The binder covers a helical surface on a bacterial tetratricopeptide repeat protein. That surface mixes greasy patches, built from aromatic and aliphatic side chains, with acidic and basic residues. A binder must therefore fill the greasy areas and place its own charges where they meet opposite ones. Every structure and every outcome described here is computed by a prediction model, and none has been confirmed by experiment.

The target's sequence is: MAKQDDPDWWTTAIGLEAQGKLGAAEKVIRRALDPQGEPSSAQIAYLYELRCRRLAKEGRFEEARAAAETGYSFMCEYASGATSGCEGIALSQEANLYRKTLDKALRQAEAKAVPRVKRKLT

The starting binder, a 67-residue bundle of three helices, is: SKESRLEILAKRKIYYHRRWKEAVSNGASVEEINELFEKYADAQEDFLDASDNASEEEKEEYAKSQV

The predicted pose of the binder on its target:
Amino acid sequence: MAKQDDPDWWTTAIGLEAQGKLGAAEKVIRRALDPQGEPSSAQIAYLYELRCRRLAKEGRFEEARAAAETGYSFMCEYASGATSGCEGIALSQEANLYRKTLDKALRQAEAKAVPRVKRKLT
Amino acid sequence: SKESRLEILAKRKIYYHRRWKEAVSNGASVEEINELFEKYADAQEDFLDASDNASEEEKEEYAKSQV
Repeated sequence: MAKQDDPDWWTTAIGLEAQGKLGAAEKVIRRALDPQGEPSSAQIAYLYELRCRRLAKEGRFEEARAAAETGYSFMCEYASGATSGCEGIALSQEANLYRKTLDKALRQAEAKAVPRVKRKLT
Repeated sequence: SKESRLEILAKRKIYYHRRWKEAVSNGASVEEINELFEKYADAQEDFLDASDNASEEEKEEYAKSQV
């Protein structure tokens, strides 16, 4: 690997997410949390978002929901660090979107896994 | 070279998230911040839906387009 300026870890992780390589995306974000970085609760929340979606693909829905709830807690912590009232409202909207989109994704994945039940004819 | 659908949607998510964060940081009007947030929310949903439902062919094409 040639020596280069550090890439945008966020755009790199999103690219891996688009490839379905959620574990690799988690690793990229985790490396960005090293002692020389300034990790934020939002970075940690993104790790939990990816974990949630990976677990959902594996059919581990209870664990996926736990990951989503943990990630939401970190998004709320991030929002609580706001430096102005305007920023506080905006970051709270982002936290709500985080929870809403993961809940929707989980409900959709759960629905796909449940076979349709038809009434038997007697 | 042509961008894949997943590459386009990923770029839109990144773009509007950045625009929204910049607008908040710069103290833009509430109207501008809300408009950018709605665009970001739409981009996020579109990306997640496409990423979750992408065929293996689409995912392989996206991987090839990366440098």

In the starting model, helix 1 of the binder lays I14 against the target's W10, T11 and I14, while its W20 and V24 cover the target's A90 and the carbon portions of E94 and E87. Helix 2 places F37, Y40 and A41 along the target's L97, and F47 against I14, E17 and A18. Around these contacts, the binder's E45 pairs with the target's K104 and its D52 with R53. Helix 3 adds Y62 over G15, A18 and Q19. Each mutant below is compared with the incumbent, the best design so far, and replaces it only if it ranks higher.

The first mutant combines A10F, I14F and K59L, and it is predicted to destabilize the complex severely. In the incumbent, the binder's A10 only brushes the target's I14, its I14 fills a pocket lined by W10, T11 and I14, and its K59 rests on Q19, close to the like-charged K57. With the three mutations together, the model finds no dependable placement for the binder, so there are no new contacts to compare. One inference is that two bulky phenyl rings on helix 1 are too large for the space there, but the trial cannot separate them from K59L. The incumbent stays.

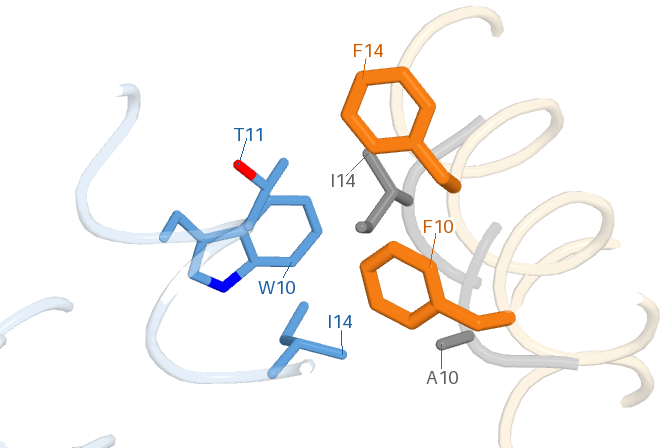
A10F and I14F on the binder, laid onto the earlier pose beside target residues W10, T11 and I14, with old side chains gray, new ones orange and the target's blue. Dashes in these pictures mark polar contacts in a single prediction; the description keeps to bonds found in a majority of the models.

Next comes D49Y, a single mutation on helix 2, and predicted binding is essentially unchanged. D49 lies at the edge of the interface, lightly touching the target's K104 and Q108; Y49 keeps only a light touch on Q108. Elsewhere, the binder's S51 loses its hydrogen bond to R53 and A63 loses its packing on Q19. The aromatic ring gains no firm contact to repay the lost acidic charge, which may be why nothing improves. The incumbent is kept.

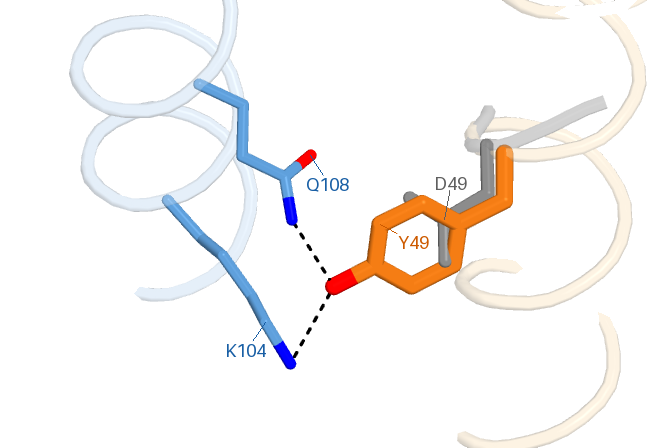
D49Y on the binder, near target residues K104 and Q108.

A10G removes a single methyl group from helix 1, and the mutant ranks far lower. A10 has only a slight contact with the target's I14, so lost contact area is a poor explanation for so large a drop. Glycine makes a helix more flexible, and a likely inference is that helix 1 is less well held in shape. The model no longer commits to one way of docking the binder, and the design before this mutation remains the incumbent.

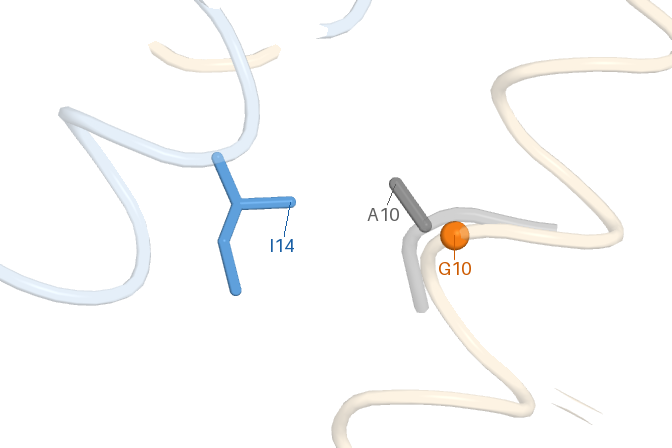
A10G on the binder, laid onto the earlier pose beside target residue I14.

The mutant W20Y + S51A + Y62F touches all three helices, and its predicted effect is strongly negative. In the incumbent, W20 spreads over the target's A90 and E94, the side chain of S51 hydrogen-bonds to the backbone of E17 and to R53, and Y62 covers G15, A18 and Q19. The mutant has no trustworthy docked arrangement. Tyrosine is smaller than tryptophan and would cover less of the surface around A90, which is one possible cause, but the three mutations are not separated here. None is carried forward.

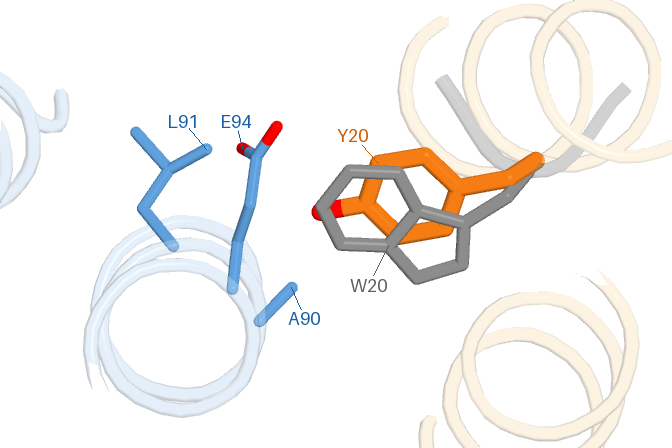
W20Y on the binder, laid onto the earlier pose beside target residues A90, L91 and E94.

With K21E + A41P + Q44N, predicted binding is reduced, though the binder still docks. E21 loses the hydrogen bond that K21 makes to the target's Y78. P41 still packs on L97, and N44 touches L97 and T101 only lightly. There are gains too: the binder's W20 hydrogen-bonds to Q93, V30 reaches I89 and I33 reaches C86. Against them, H17 loses its hydrogen bond to E94, V24 its packing on E87 and F37 its packing on E94. Proline disturbs the regular hydrogen bonding of a helix, so A41P may contribute to this shift, but the trial does not isolate it. The incumbent holds.

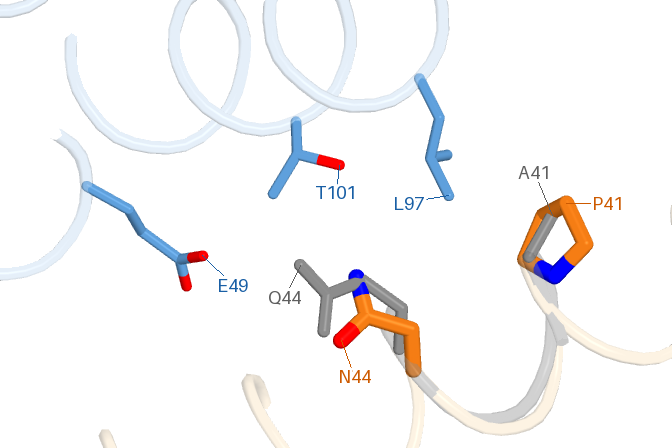
A41P and Q44N on the binder, near target residues E49, L97 and T101.

K13S + F47Y + Y62H is predicted to destabilize the complex by a wide margin. K13 lays its carbon chain on the target's I14, F47 sits against I14, E17 and A18, and Y62 covers G15, A18 and Q19. All three mutations make these side chains shorter or more polar where the target is largely greasy, a reasonable but unproven explanation for the loss of a stable predicted placement. Which of them matters most is unknown, and all three are dropped.

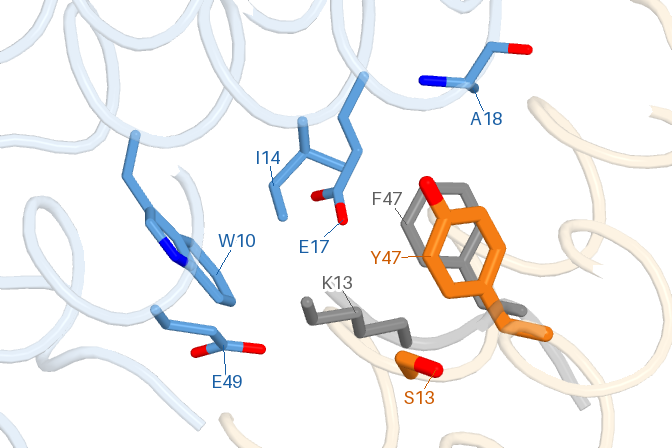
K13S and F47Y on the binder, near target residues W10, I14, E17, A18 and E49.

The mutant carrying W20Y, K21L and E45D ranks far lower than the incumbent. Before the change, W20 covers A90 and E94, K21 hydrogen-bonds to Y78, and E45 forms a salt bridge with K104. Afterwards the model gives no reliable position for the binder. Aspartate keeps the negative charge of glutamate but is one carbon shorter, so it may reach K104 less well; the smaller ring at position 20 is an equally plausible cause. The incumbent is unchanged.

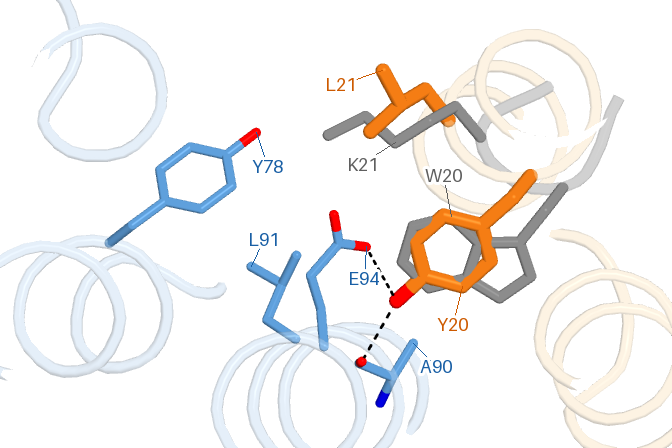
W20Y and K21L on the binder, near target residues Y78, A90, L91 and E94.

F37P stands alone, so its effect can be read directly: predicted binding is sharply reduced. F37 is a central residue of helix 2, with its ring against the target's Q93, E94 and L97. Proline takes away that ring and also fits poorly inside a helix, and the predicted docking falls apart. Either loss could be responsible, and this mutant alone cannot say which. F37 stays in the incumbent.

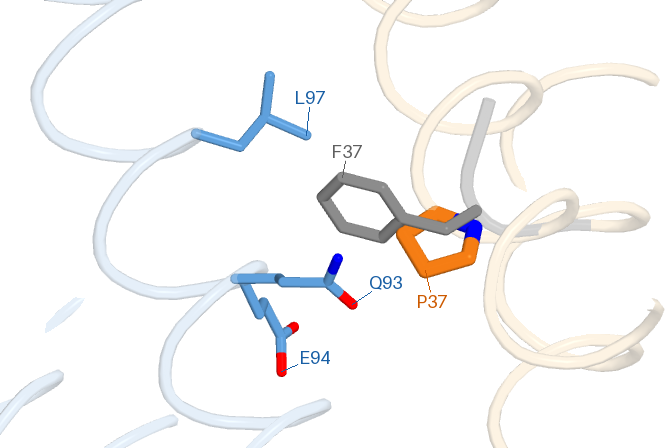
F37P on the binder, laid onto the earlier pose beside target residues Q93, E94 and L97.

N34L + L48E + Q66E gives a strongly negative predicted effect. N34 and Q66 are peripheral, grazing the target's Q93 and Q19, while L48 packs on the carbon chain of R53. A glutamate at position 48 might be expected to attract the positive R53, yet the mutant loses any consistent docked pose. Perhaps a charge is costly where a greasy side chain was in place, though the other two mutations may share the blame. The incumbent remains as it was.

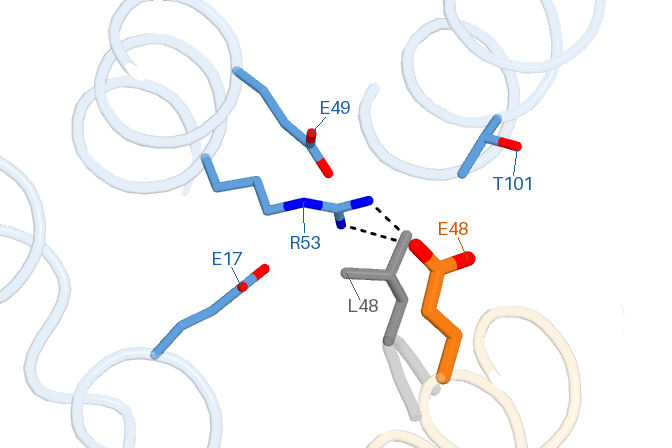
L48E on the binder, near target residues E17, E49, R53 and T101.

For N34L + F37W + K59R, the complex is predicted to be much less stable. F37W keeps an aromatic ring against Q93, E94 and L97 but makes it larger; N34L adds a greasy side chain close by, and K59R keeps a positive charge near the target's K57. The binder has no settled placement in the model. Crowding around position 37 is a possible reason, but it cannot be told apart from the effects of the other mutations. None of them is kept.

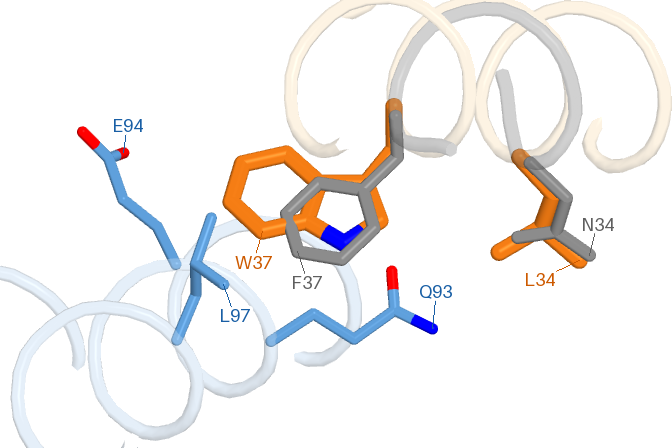
N34L and F37W on the binder, near target residues Q93, E94 and L97.

A10P + E45K + N53T also ranks far below the incumbent. E45 forms a salt bridge with the target's K104, and N53 hydrogen-bonds to K112, while A10 only grazes I14. Lysine at position 45 would set two positive charges against each other, and proline at position 10 is poorly suited to a helix. Both are sound reasons to expect trouble, but the mutant has no dependable pose that would show which one dominates. The incumbent continues.

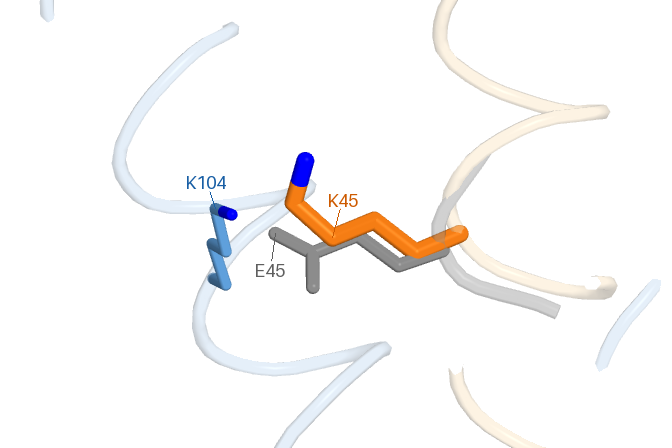
E45K on the binder, laid onto the earlier pose beside target residue K104.

F37Q tests position 37 by itself once more, and predicted binding again falls steeply. Glutamine is compatible with a helix, so helix disruption is not needed to explain this loss. What F37P and F37Q share is the missing phenyl ring, which in the incumbent covers L97 and the carbon portions of Q93 and E94. The likely inference is that this patch needs a greasy aromatic side chain. F37 is retained.

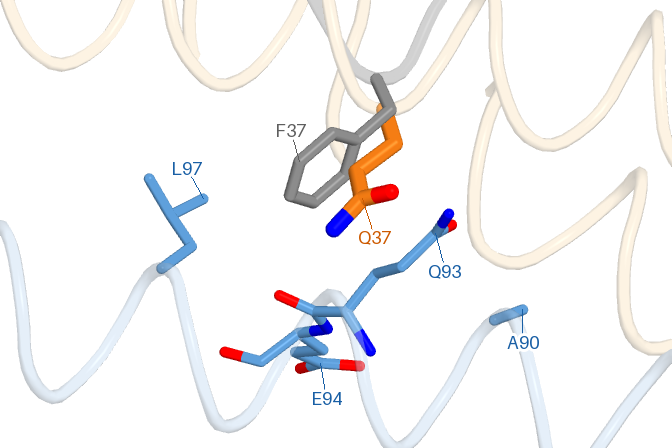
F37Q on the binder, near target residues A90, Q93, E94 and L97.

In the mutant W20Y + D49R + Y62H, the predicted complex is strongly destabilized. W20 loses its larger ring system over A90 and E94. D49, lightly touching K104 and Q108, becomes an arginine, which puts a positive charge near the positive K104. Y62, packed on G15, A18 and Q19, becomes a more polar histidine. Each change could plausibly hurt, and without a stable predicted pose their shares cannot be divided. The incumbent does not change.

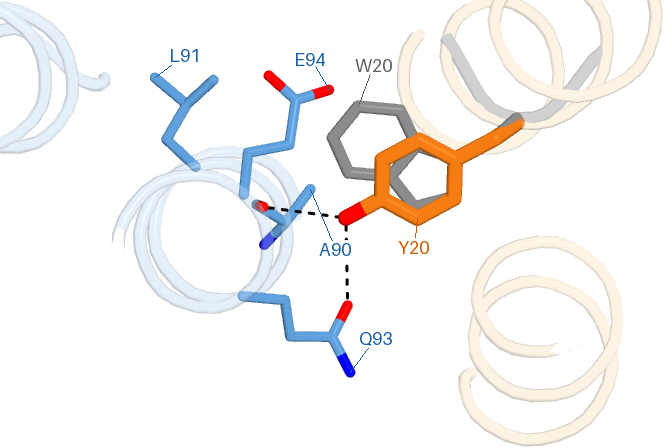
W20Y on the binder, near target residues A90, L91, Q93 and E94.

H17R + W20Y + D49S meets a similar result, with the mutant ranking far lower. H17 packs on the target's W10 and hydrogen-bonds to E94; W20 covers A90 and E94; D49 sits loosely by K104 and Q108. Arginine could in principle pair with the acidic E94, but the model finds no firm docking in which it does so. The smaller ring at position 20 is again a candidate cause, alongside two other changes. All three residues revert.

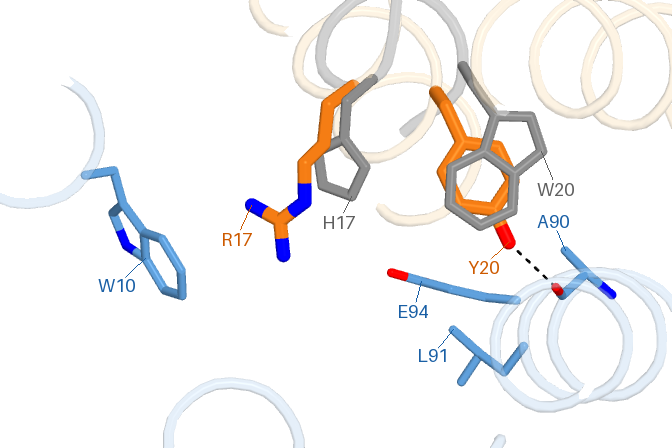
H17R and W20Y on the binder, near target residues W10, A90, L91 and E94.

S51A changes one residue of helix 2, and the mutant is predicted to stabilize the complex. This is surprising from the contacts alone. The side chain of S51 hydrogen-bonds to the backbone of the target's E17 and to R53; A51 has only light contact with E17, A18 and R53. The binder's H17 also loses its hydrogen bond to E94, and L48 its packing on R53. The contacts do not explain the gain; at most, one can infer that a small nonpolar side chain suits this close-fitting spot. S51A is carried forward into the new incumbent.

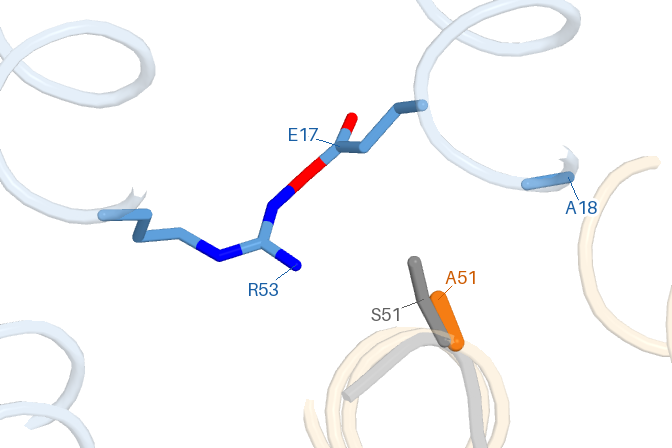
S51A on the binder, near target residues E17, A18 and R53.

Built on that incumbent, K13Y + S25D + Q44K ranks higher. Y13 packs on both W10 and I14 of the target, where K13 reached only I14. K44 replaces the hydrogen bond of Q44 to T101 with a salt bridge to E49, and its carbon chain packs on L97. D25 is less obviously useful, since it lies near the like-charged E87. Around these sites, the binder's Y40 gains a hydrogen bond to E94, E45 a salt bridge to K100 and L48 packing on T101, while K21 loses its hydrogen bond to Y78. Added aromatic cover and a matched charge plausibly outweigh the losses, though the individual contributions are not known. All three mutations join S51A in the incumbent.

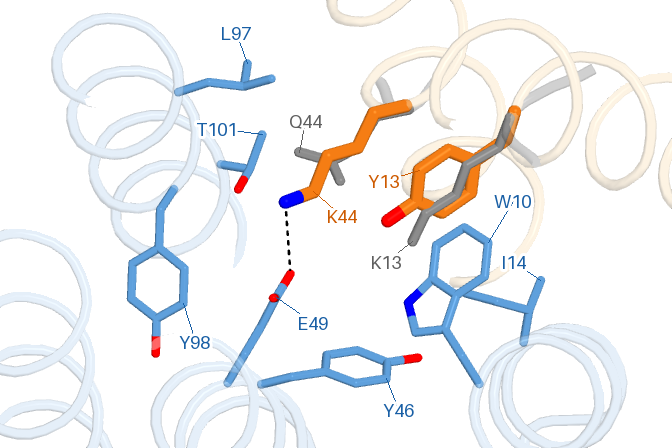
K13Y and Q44K on the binder, near target residues W10, I14, Y46, E49, L97, Y98 and T101.

A10T + Y62F + V67A comes next, and predicted binding is improved. T10 lightly touches I14 and A18, where A10 touched only I14. F62 keeps the packing of Y62 on G15, A18 and Q19 but has no hydroxyl group, so a less polar ring against this patch is one possible source of the gain. Residue 67, at the binder's end, has no steady contact before or after. A51 now packs on A18, while N53 loses its hydrogen bond to K112. The trial does not divide the credit, and all three mutations enter the incumbent.

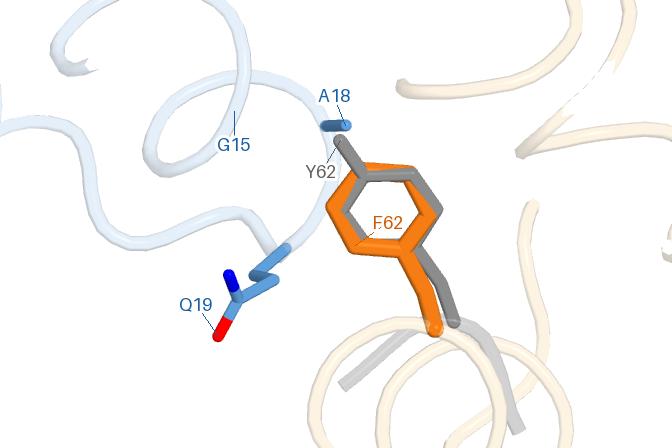
Y62F on the binder, near target residues G15, A18 and Q19.

The mutant R18K + K59E + A63M is predicted to destabilize the complex, though a docked pose survives. R18 does not contact the target steadily, and neither does K18. K59 and A63 both pack on Q19 in the incumbent; E59 and M63 do not. E59 would carry a charge opposite to the nearby K57, yet no contact forms. F62 also loses G15 and A18, and A51 loses A18, while the binder's E56 gains a salt bridge to K112. The lost packing around helix 3 fits the lower rank, but its cause among the mutations is unclear. The incumbent stands.

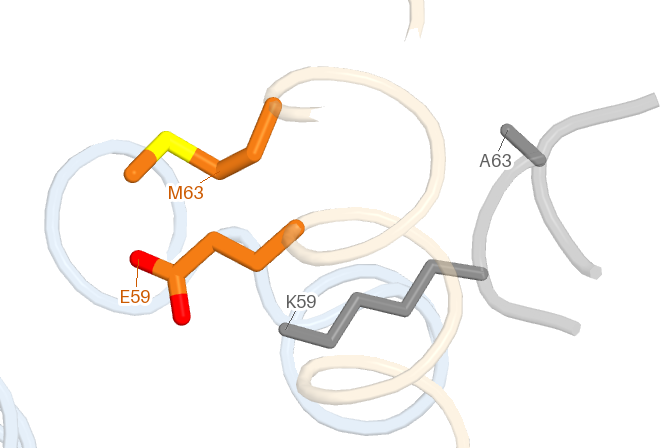
K59E and A63M on the binder, with the old binder laid onto the new pose and no target residue close enough to be drawn.

T10E + F47L + F62V alters three contact residues, and the predicted effect is negative. E10 packs on G15, L47 keeps only A18 of the three residues F47 covers, and V62 loses steady contact with the target altogether. The binder's K59 also leaves Q19 and K57, and L48 exchanges T101 for E17. K44 gains packing on T101, and E56 gains a salt bridge to K112. Replacing two aromatic rings with smaller aliphatic side chains removes greasy cover, a likely but not isolated reason for the decline. The incumbent is retained.

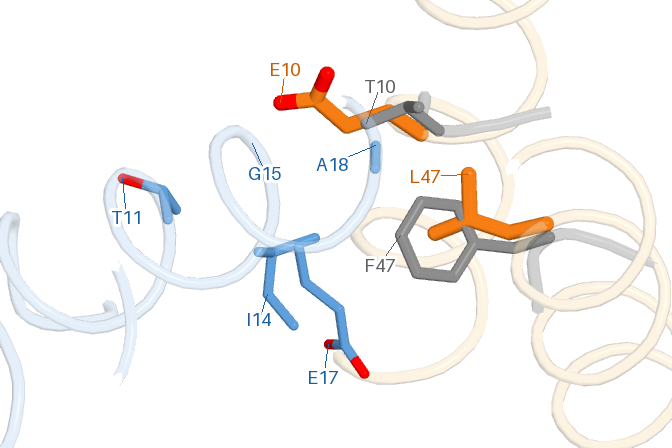
T10E and F47L on the binder, near target residues T11, I14, G15, E17 and A18.

The best design is therefore the incumbent that carries A10T, K13Y, S25D, Q44K, S51A, Y62F and V67A, and it is predicted to bind far better than the starting binder.

Its sequence is: SKESRLEILTKRYIYYHRRWKEAVDNGASVEEINELFEKYADAKEDFLDAADNASEEEKEEFAKSQA

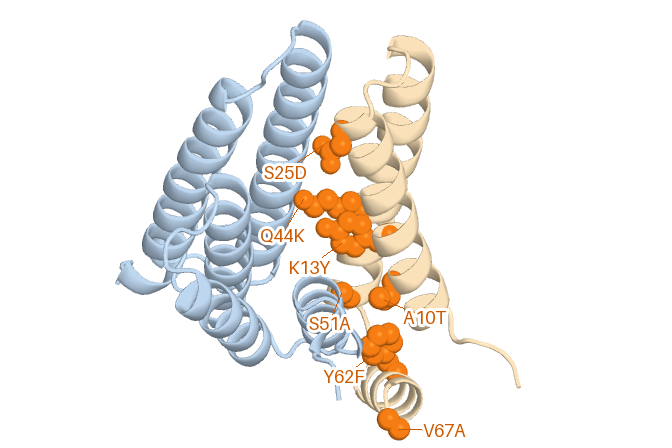
The whole final complex, with the target in pale blue, the binder in pale orange and the side chains that differ from the start as orange spheres.

For this target, the predictions favor a binder that keeps broad greasy cover across the helical surface and adds charge where it finds a partner. The clearest single position is 37 on helix 2: both proline and glutamine fail there, so a phenylalanine against the target's L97, Q93 and E94 looks important. Tryptophan at that position also fares badly, but only alongside other mutations. Position 20 probably needs its tryptophan over A90 and E94, since every mutant with W20Y ranks far lower, although W20Y is never tried alone.

Around the target's W10, I14, G15 and A18, the favored side chains are aromatic or aliphatic: Y13, I14, F47 and F62. The mutants that shrink or polarize positions 47 and 62 do worse, always in combination; removing only the hydroxyl from Y62 is compatible with a gain. Position 51, close to E17 and A18, favors a small alanine over serine, even at the cost of hydrogen bonds. Position 10 calls for care: glycine alone is strongly unfavorable, while threonine appears in a group that improves the prediction.

Charges should match their neighbors. An acid at position 45 faces the target's K100 and K104, D52 faces R53, and a lysine at 44 can pair with E49. Reversing the charge at 45 accompanies a severe loss, though not in isolation. Yet opposite charge is no guarantee, as the groups containing L48E and K59E show. It is prudent to avoid proline within the helices, polar replacements for buried rings, and changes at K59 and A63 that give up their packing on Q19.